The starting design is a nanobody of 113 residues, modelled against the ribonuclease VapC from Pseudomonadota.

Target sequence: MSAYIDTSALAKCYIREPRSLDVLDWVDAQDEVATSPLTLVEFRCVLARRRRAQQIDLQLERVALAEFDRDVQATAWRIQQDASSLFVEARQLIDLIPELPLRALDALHLAYARHYGAVSFATADKHQADAARALGIPVFTFY

Starting nanobody: DVQLVESGGGLVQPGGSLRLSCAASESIAYIMVMAWYRQGPGEQRELVAVINRKGDTKYADSVKGRFTISRDNAKNMVYLLMSNLRPEDTAVYYCNRFGIDPWGQGTQVTVSS

The two are predicted to dock like this:
């Protein structure tokens, strides 16, 4: 059984921020940590956006991406596979918790975690944490 | 930038042992995978060993059973314990963040009869 990590928490493993060591310690404590193929794209976007905003320089962007790619190769992250129903499942999650502001990619992360039976959900995003709790998934927060 | 300084190399007879050290200028507690590489005369740099934060290791077949990588996040150090050294282990040894720039100066290990 795998724990699930979304992009917001995973990014703290590669960009030094408050709670970075807490995320890394949490990852070390798990038998297996999974994430979705969305993280591959989202993390690339996170790095690019922070570089454009001058929060990281080109060197840090390159190093962070290279380290992430090496960690995937070294099986530090289990990248979950697509299933044909995941987009429909994500849409249905929005229907289940309509009072919460759940964005499309947030819903997809939850759909991956739920579809593959994640034992817990790690996030650094308060809205994502609220949504995971509303679905009854044990949550670890790093905001 | 994390700067890495290797030390502990030297001249040793076949069958001997050495412990290489790697001191990092910044905390390695934030670095998921650390590695040792080596480069022999006229050769390409090759991976020798890797270690993750929780201590899981992998080794090149040529050194398996003879070399042990370790890391001490509190002391900001990575080590390579080399035993039963052979002439073909002669190389400059580099500590690195799993193949990612920048590289240190390395430390020379020479195994000769």
């Amino acid at each position: 059984m795998s724990a699930y990590i979304d992009t917001s928490a995973l990014a703290k493993c590669y960009i030094r921020e408050p709670r970075s060591l807490d995320v890394l310690d949490w990852v070390d404590a798990q038998d297996e940590v999974a994430t979705s193929p969305l993280t591959l794209v989202e993390f690339r976007c996170v790095l690019a956006r922070r570089r454009r905003a001058q929060q990281i320089d080109l060197q840090l962007e390159r190093v962070a991406l290279a380290e992430f790619d090496r960690d995937v190769q070294a099986t530090a992250w289990r990248i979950q596979q697509d299933a044909s129903s995941l987009f429909v499942e994500a849409r249905q999650l929005i229907d289940l918790i309509p009072e919460l502001p759940l964005r499309a990619l947030d819903a997809l992360h939850l759909a991956y975690a739920r579809h593959y039976g994640a034992v817990s959900f790690a996030t650094a995003d308060k809205h994502q944490a609220d949504a995971a709790r509303a679905l009854g998934i044990p949550v670890f927060t790093f905001y | 930038d994390v700067q890495l300084v290797e030390s502990g190399g030297g001249l040793v007879q076949p069958g001997g042992s050495l412990r290489l050290s790697c001191a990092a200028s910044e905390s390695i507690a934030y670095i998921m995978v650390m590695a040792w590489y080596r480069q022999g005369p006229g050769e390409q740099r090759e991976l020798v060993a890797v270690i993750n934060r929780k201590g899981d290791t992998k080794y090149a077949d040529s050194v398996k059973g003879r070399f042990t990588i370790s890391r001490d996040n509190a002391k900001n150090m990575v080590y390579l314990l080399m035993s039963n050294l052979r002439p073909e282990d002669t190389a400059v040894y580099y500590c690195n963040r799993f193949g990612i720039d920048p590289w240190g100066q390395g430390t020379q290990v020479t195994v000769s009869s």

Residues are numbered sequentially along each chain, not by an antibody scheme. All structures and binding outcomes here are computed, not measured.

The nanobody sits on a largely helical surface. In CDR1, Tyr30 rests against target Arg16, Ser20 and Leu21, and Met32 against target Tyr14, Leu24, Asp71 and Trp77. In CDR2, Arg53 forms salt bridges with target Asp25 and Asp28. In CDR3, Arg97 pairs with target Glu67, while Phe98 lies against target Arg70 and Ala74. Each mutant is compared with its parent, the best design so far.

## Arg53Tyr

When Arg53Tyr is put into the binder, predicted affinity falls sharply. The mutant cannot be placed reliably on the target. A neutral ring cannot replace the salt bridges to target Asp25 and Asp28, which probably explains the loss. The parent stays.

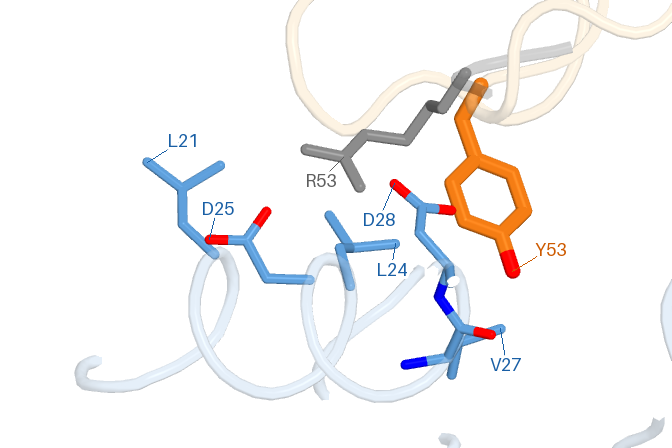
Arg53Tyr, overlaid on the parent's pose near target Leu24, Asp25 and Asp28, with the old side chain gray, the new one orange and target residues blue. Only one of the repeated predictions is pictured each time, with dashes for its possible hydrogen bonds; the description keeps to bonds found in a majority of the models.

## Lys54Arg

Put simply, Lys54Arg makes the modelled binder stick less tightly. In CDR2, the lysine only grazes target Asp28 and Gln30, whereas arginine settles against Asp28. These contacts do not explain the decline, and Lys54 is retained.

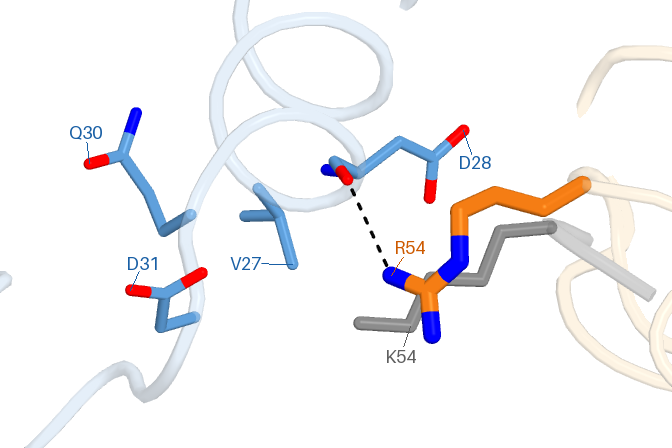
Lys54Arg with target Val27, Asp28, Gln30 and Asp31.

## Val33Tyr

Val33Tyr merits a look because it improves predicted binding. The short CDR1 valine scarcely reaches target Asp71, but tyrosine meets Asp71, Ala74 and Ala76. The larger side chain appears to fill unused space at the interface. This mutant becomes the parent.

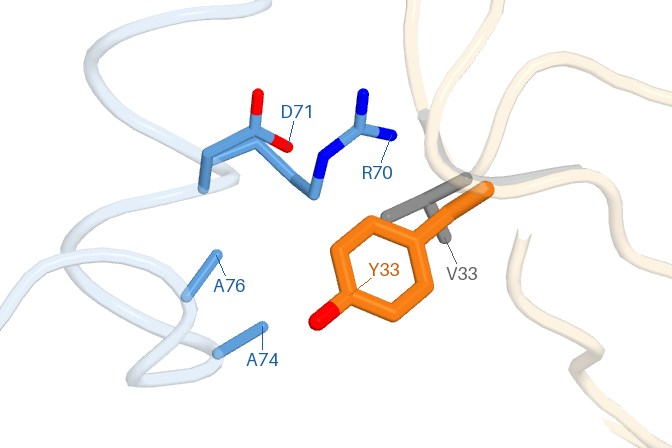
Val33Tyr with target Arg70, Asp71, Ala74 and Ala76.

## Met32Arg

For Met32Arg, computed binding is essentially unaltered. Methionine touches target Leu24, Asp71 and Trp77. Arginine keeps Leu24, hydrogen-bonds to Tyr14 and forms a salt bridge with Asp71. However, binder Glu26 and Ser27 lose their bonds to target Arg16, so gains and losses may cancel. The parent stays.

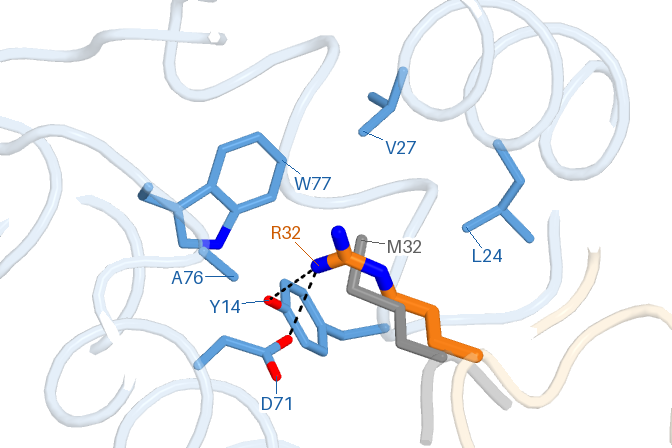
Met32Arg with target Tyr14, Leu24, Asp71 and Trp77.

## Ser27Gly and Phe98Glu

When Ser27Gly and Phe98Glu are introduced together, predicted affinity rises. Position 27 in CDR1 gives up its backbone hydrogen bond to target Arg16. Unlike phenylalanine, Glu98 forms a salt bridge with target Arg70. It also lies along target Val63, Ala66 and Glu67, and its backbone bond moves from Arg70 to Arg62. Charge pairing is a plausible benefit, but this mutant cannot separate the substitutions. Both are carried forward.

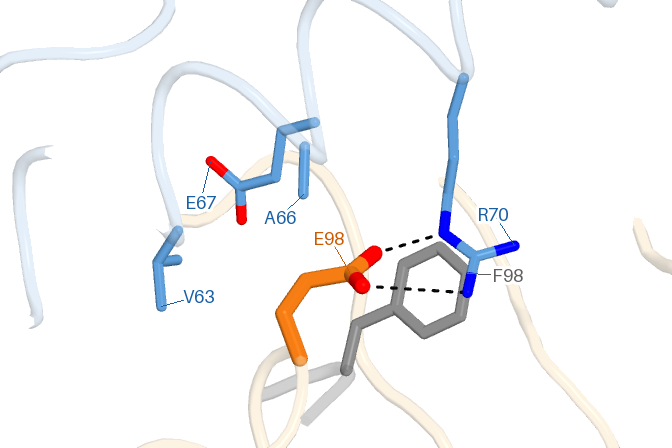
Phe98Glu with target Val63, Ala66, Glu67 and Arg70, the old binder overlaid on the new pose.

## Met32Arg in the new parent

Met32Arg now makes the binder stick more tightly in the model. In this parent, methionine touches target Tyr14 and Glu67. Arginine keeps both, adds Cys13, and forms salt bridges with Asp28 as well as Asp71. The same substitution was neutral earlier, so the intervening changes have probably positioned it to reach both aspartates. Arg32 is kept.

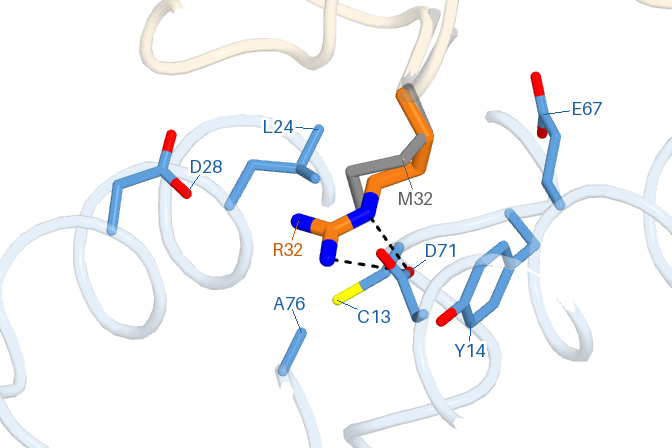
Met32Arg with target Cys13, Tyr14, Asp28, Glu67 and Asp71.

## Asp101Gln

Asp101Gln merits a look because it leaves predicted binding about the same. Both CDR3 residues hydrogen-bond to target Gln59 through their backbone, which may explain why the side chain can vary. Aspartate's additional contact with Gln59 is lost at no evident cost. The parent stays.

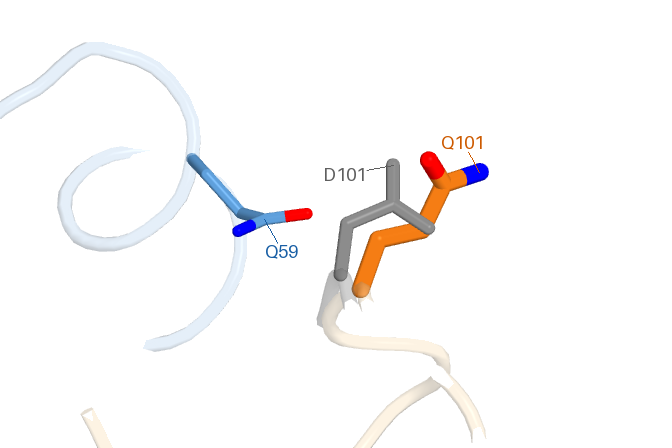
Asp101Gln with target Gln59.

## Glu98Gly

For Glu98Gly, computed binding is much weaker. Glycine only brushes target Arg70, losing the salt bridge and the contacts along the helix. Binder Arg32 also parts from target Tyr14, Asp28 and Glu67. The glutamate therefore seems to support the interface beyond its own neighbours, and it is retained.

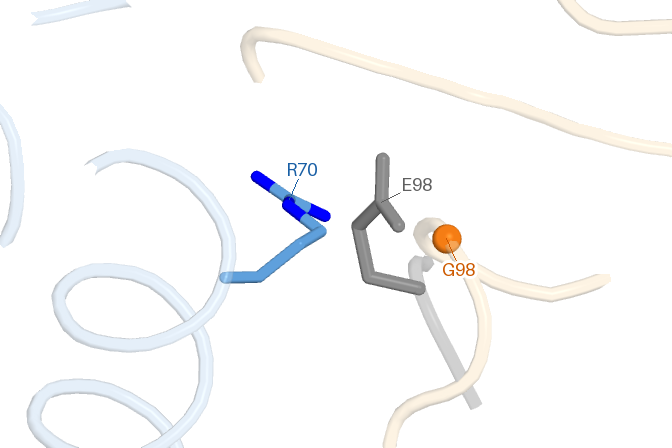
Glu98Gly with target Arg70, the old binder overlaid on the new pose.

## Gly27Ser and Glu98Asn

When Gly27Ser and Glu98Asn enter the binder, predicted affinity drops steeply. The restored serine only skims target Arg16. Neutral Asn98 makes a backbone hydrogen bond to target Arg70 but no salt bridge, and binder Arg32 again loses target Asp28. The resemblance to Glu98Gly points to position 98, although a contribution from serine is not excluded. Neither is kept.

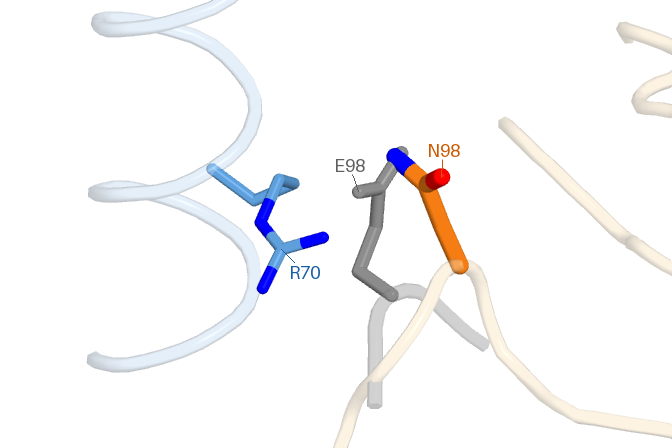
Glu98Asn with target Arg70, the old binder overlaid on the new pose.

## Val50Leu

With Val50Leu, the binder is expected to stick about as before. The longer CDR2 side chain turns a glancing contact with target Arg70 into a fuller one, while binder Arg97 loses its hydrogen bond to the backbone of target Tyr14. The extra bulk brings no net gain, and the parent stays.

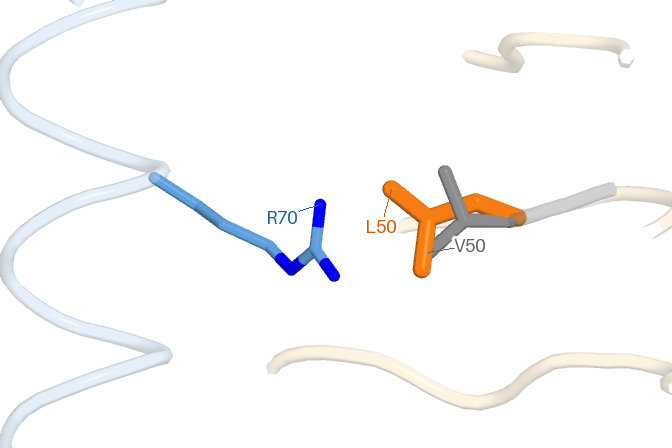
Val50Leu with target Arg70.

## Tyr30Leu and Lys54Tyr

The pair Tyr30Leu and Lys54Tyr merits a look because it severely impairs predicted binding. No dependable binding arrangement emerges. The mutant removes both the ring lying against target Arg16, Ser20 and Leu21 and the positive charge beside target Asp28. Either loss could be responsible, and neither substitution is kept.

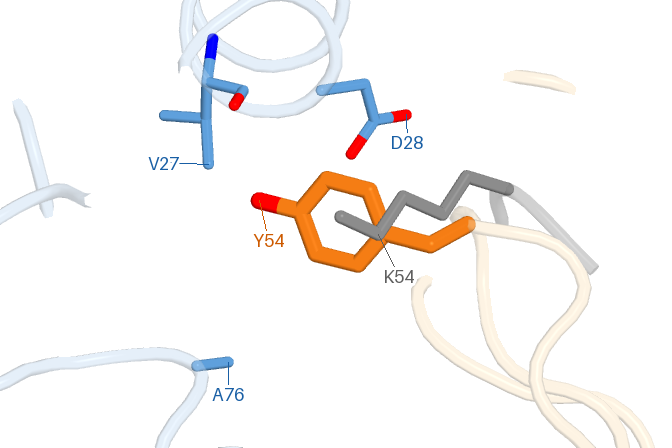
Lys54Tyr with target Val27, Asp28 and Ala76, the mutant overlaid on the parent's pose.

## Arg53Lys

For Arg53Lys, computed binding is far weaker. Lysine preserves the contact with target Leu24 and the salt bridges to Asp25 and Asp28, so its own contacts do not explain the result. Elsewhere, binder Arg32 loses target Asp28. Together with Arg53Tyr, this suggests that the site needs arginine's broad guanidinium group as well as its charge. Arg53 stays.

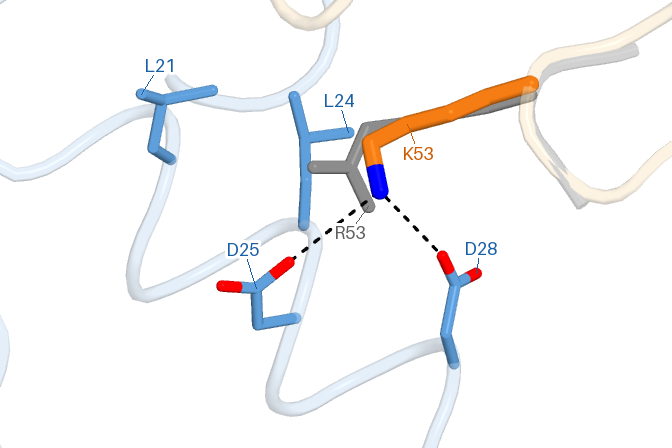
Arg53Lys with target Leu21, Leu24, Asp25 and Asp28.

## Tyr33Lys

When Tyr33Lys is introduced, predicted affinity falls a long way. In this parent, tyrosine lies against target Glu67, Arg70 and Asp71 and hydrogen-bonds to Asp71. Lysine finds no lasting partner despite the nearby acids. As valine also did worse than tyrosine, the broad ring and its hydroxyl probably suit this surface. Tyr33 stays.

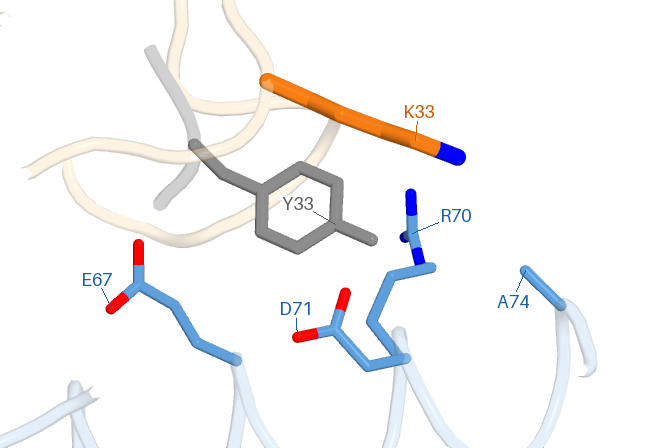
Tyr33Lys with target Glu67, Arg70, Asp71 and Ala74.

## Arg97Phe

Put simply, Arg97Phe makes the modelled binder stick far less tightly. Arginine pairs with target Glu67, touches Val63 and hydrogen-bonds to the backbone of Tyr14. Phenylalanine can make neither polar interaction and only grazes Val63 and Glu67, which is the likely cause. The parent stays.

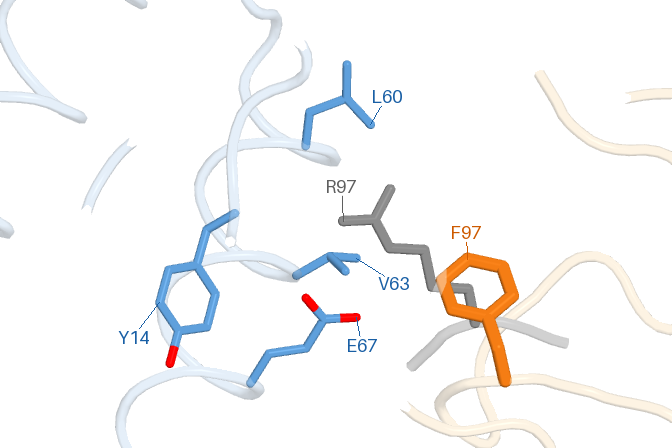
Arg97Phe with target Tyr14, Leu60, Val63 and Glu67.

## Arg32Ile and Asp101Gly

The pair Arg32Ile and Asp101Gly merits a look because it greatly weakens predicted binding. The mutant has no trustworthy placement on the target. Isoleucine cannot bridge target Asp28 and Asp71, and glycine may loosen CDR3 near target Gln59. Position 101 tolerated glutamine, making position 32 the stronger suspect, but the effects are not separated. Neither is kept.

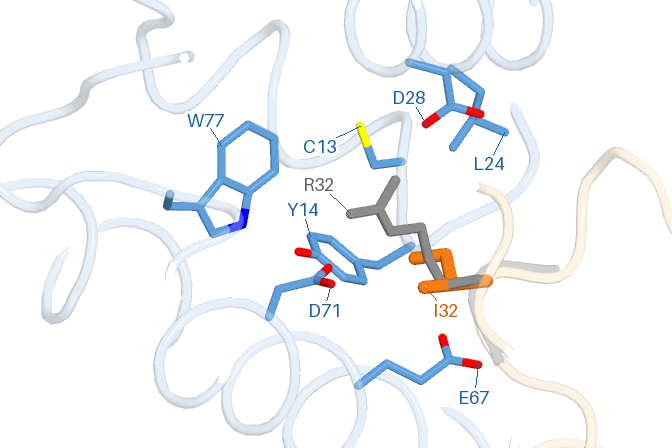
Arg32Ile with target Tyr14, Asp28, Glu67 and Asp71, the mutant overlaid on the parent's pose.

## Glu26Lys and Tyr30Val

For Glu26Lys with Tyr30Val, computed binding is much weaker. In CDR1, Glu26 lightly touches target Arg16, whereas the like-charged lysine makes no stable contact. Val30 keeps target Arg16 and Leu21 but trades Ser20 for Leu24. Binder Arg32 loses target Asp28, and binder Glu98 sits close to the like charge of target Glu67. Either substitution could cause this shift, and the parent stays.

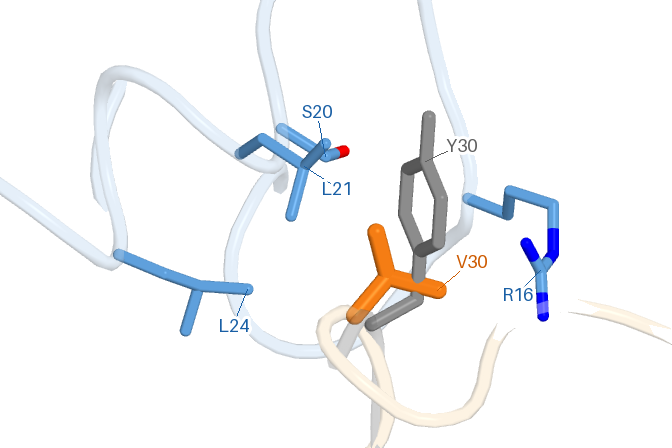
Tyr30Val with target Arg16, Ser20, Leu21 and Leu24.

## What the target favors

The best design carries Ser27Gly, Met32Arg, Val33Tyr and Phe98Glu. It is predicted to bind far better than the start, with a confidently modelled interface.

Final nanobody: DVQLVESGGGLVQPGGSLRLSCAASEGIAYIRYMAWYRQGPGEQRELVAVINRKGDTKYADSVKGRFTISRDNAKNMVYLLMSNLRPEDTAVYYCNREGIDPWGQGTQVTVSS

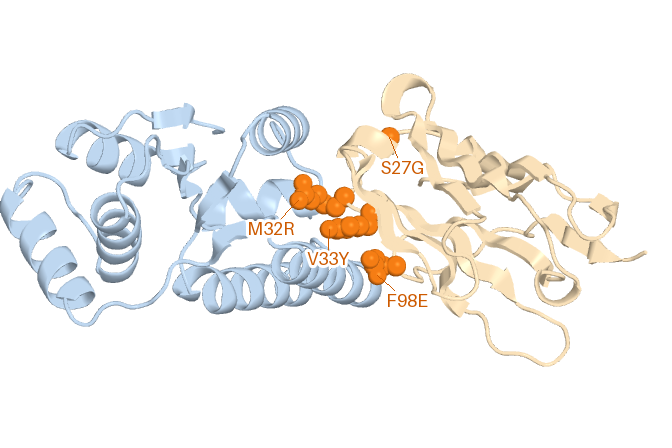
The final complex, with the target pale blue, the binder pale orange and side chains that differ from the start as orange spheres.

The predictions favor well-placed charge pairs: binder Arg53 against target Asp25 and Asp28, Arg32 between target Asp28 and Asp71, Arg97 against target Glu67, and Glu98 against target Arg70. They also favor tyrosine at binder position 33, lying across target Glu67, Arg70 and Asp71. Tyr30 is prudent to keep, although it was never changed alone, and lysine is preferred to arginine at position 54. Positions 50 and 101 tolerate the modest changes tried.

The predictions disfavor neutral replacements for the paired charges, and lysine at positions 33 and 53. They also warn against disturbing the salt bridge from binder Arg32 to target Asp28, which repeatedly disappears in poorer mutants even when the substitution lies in another loop.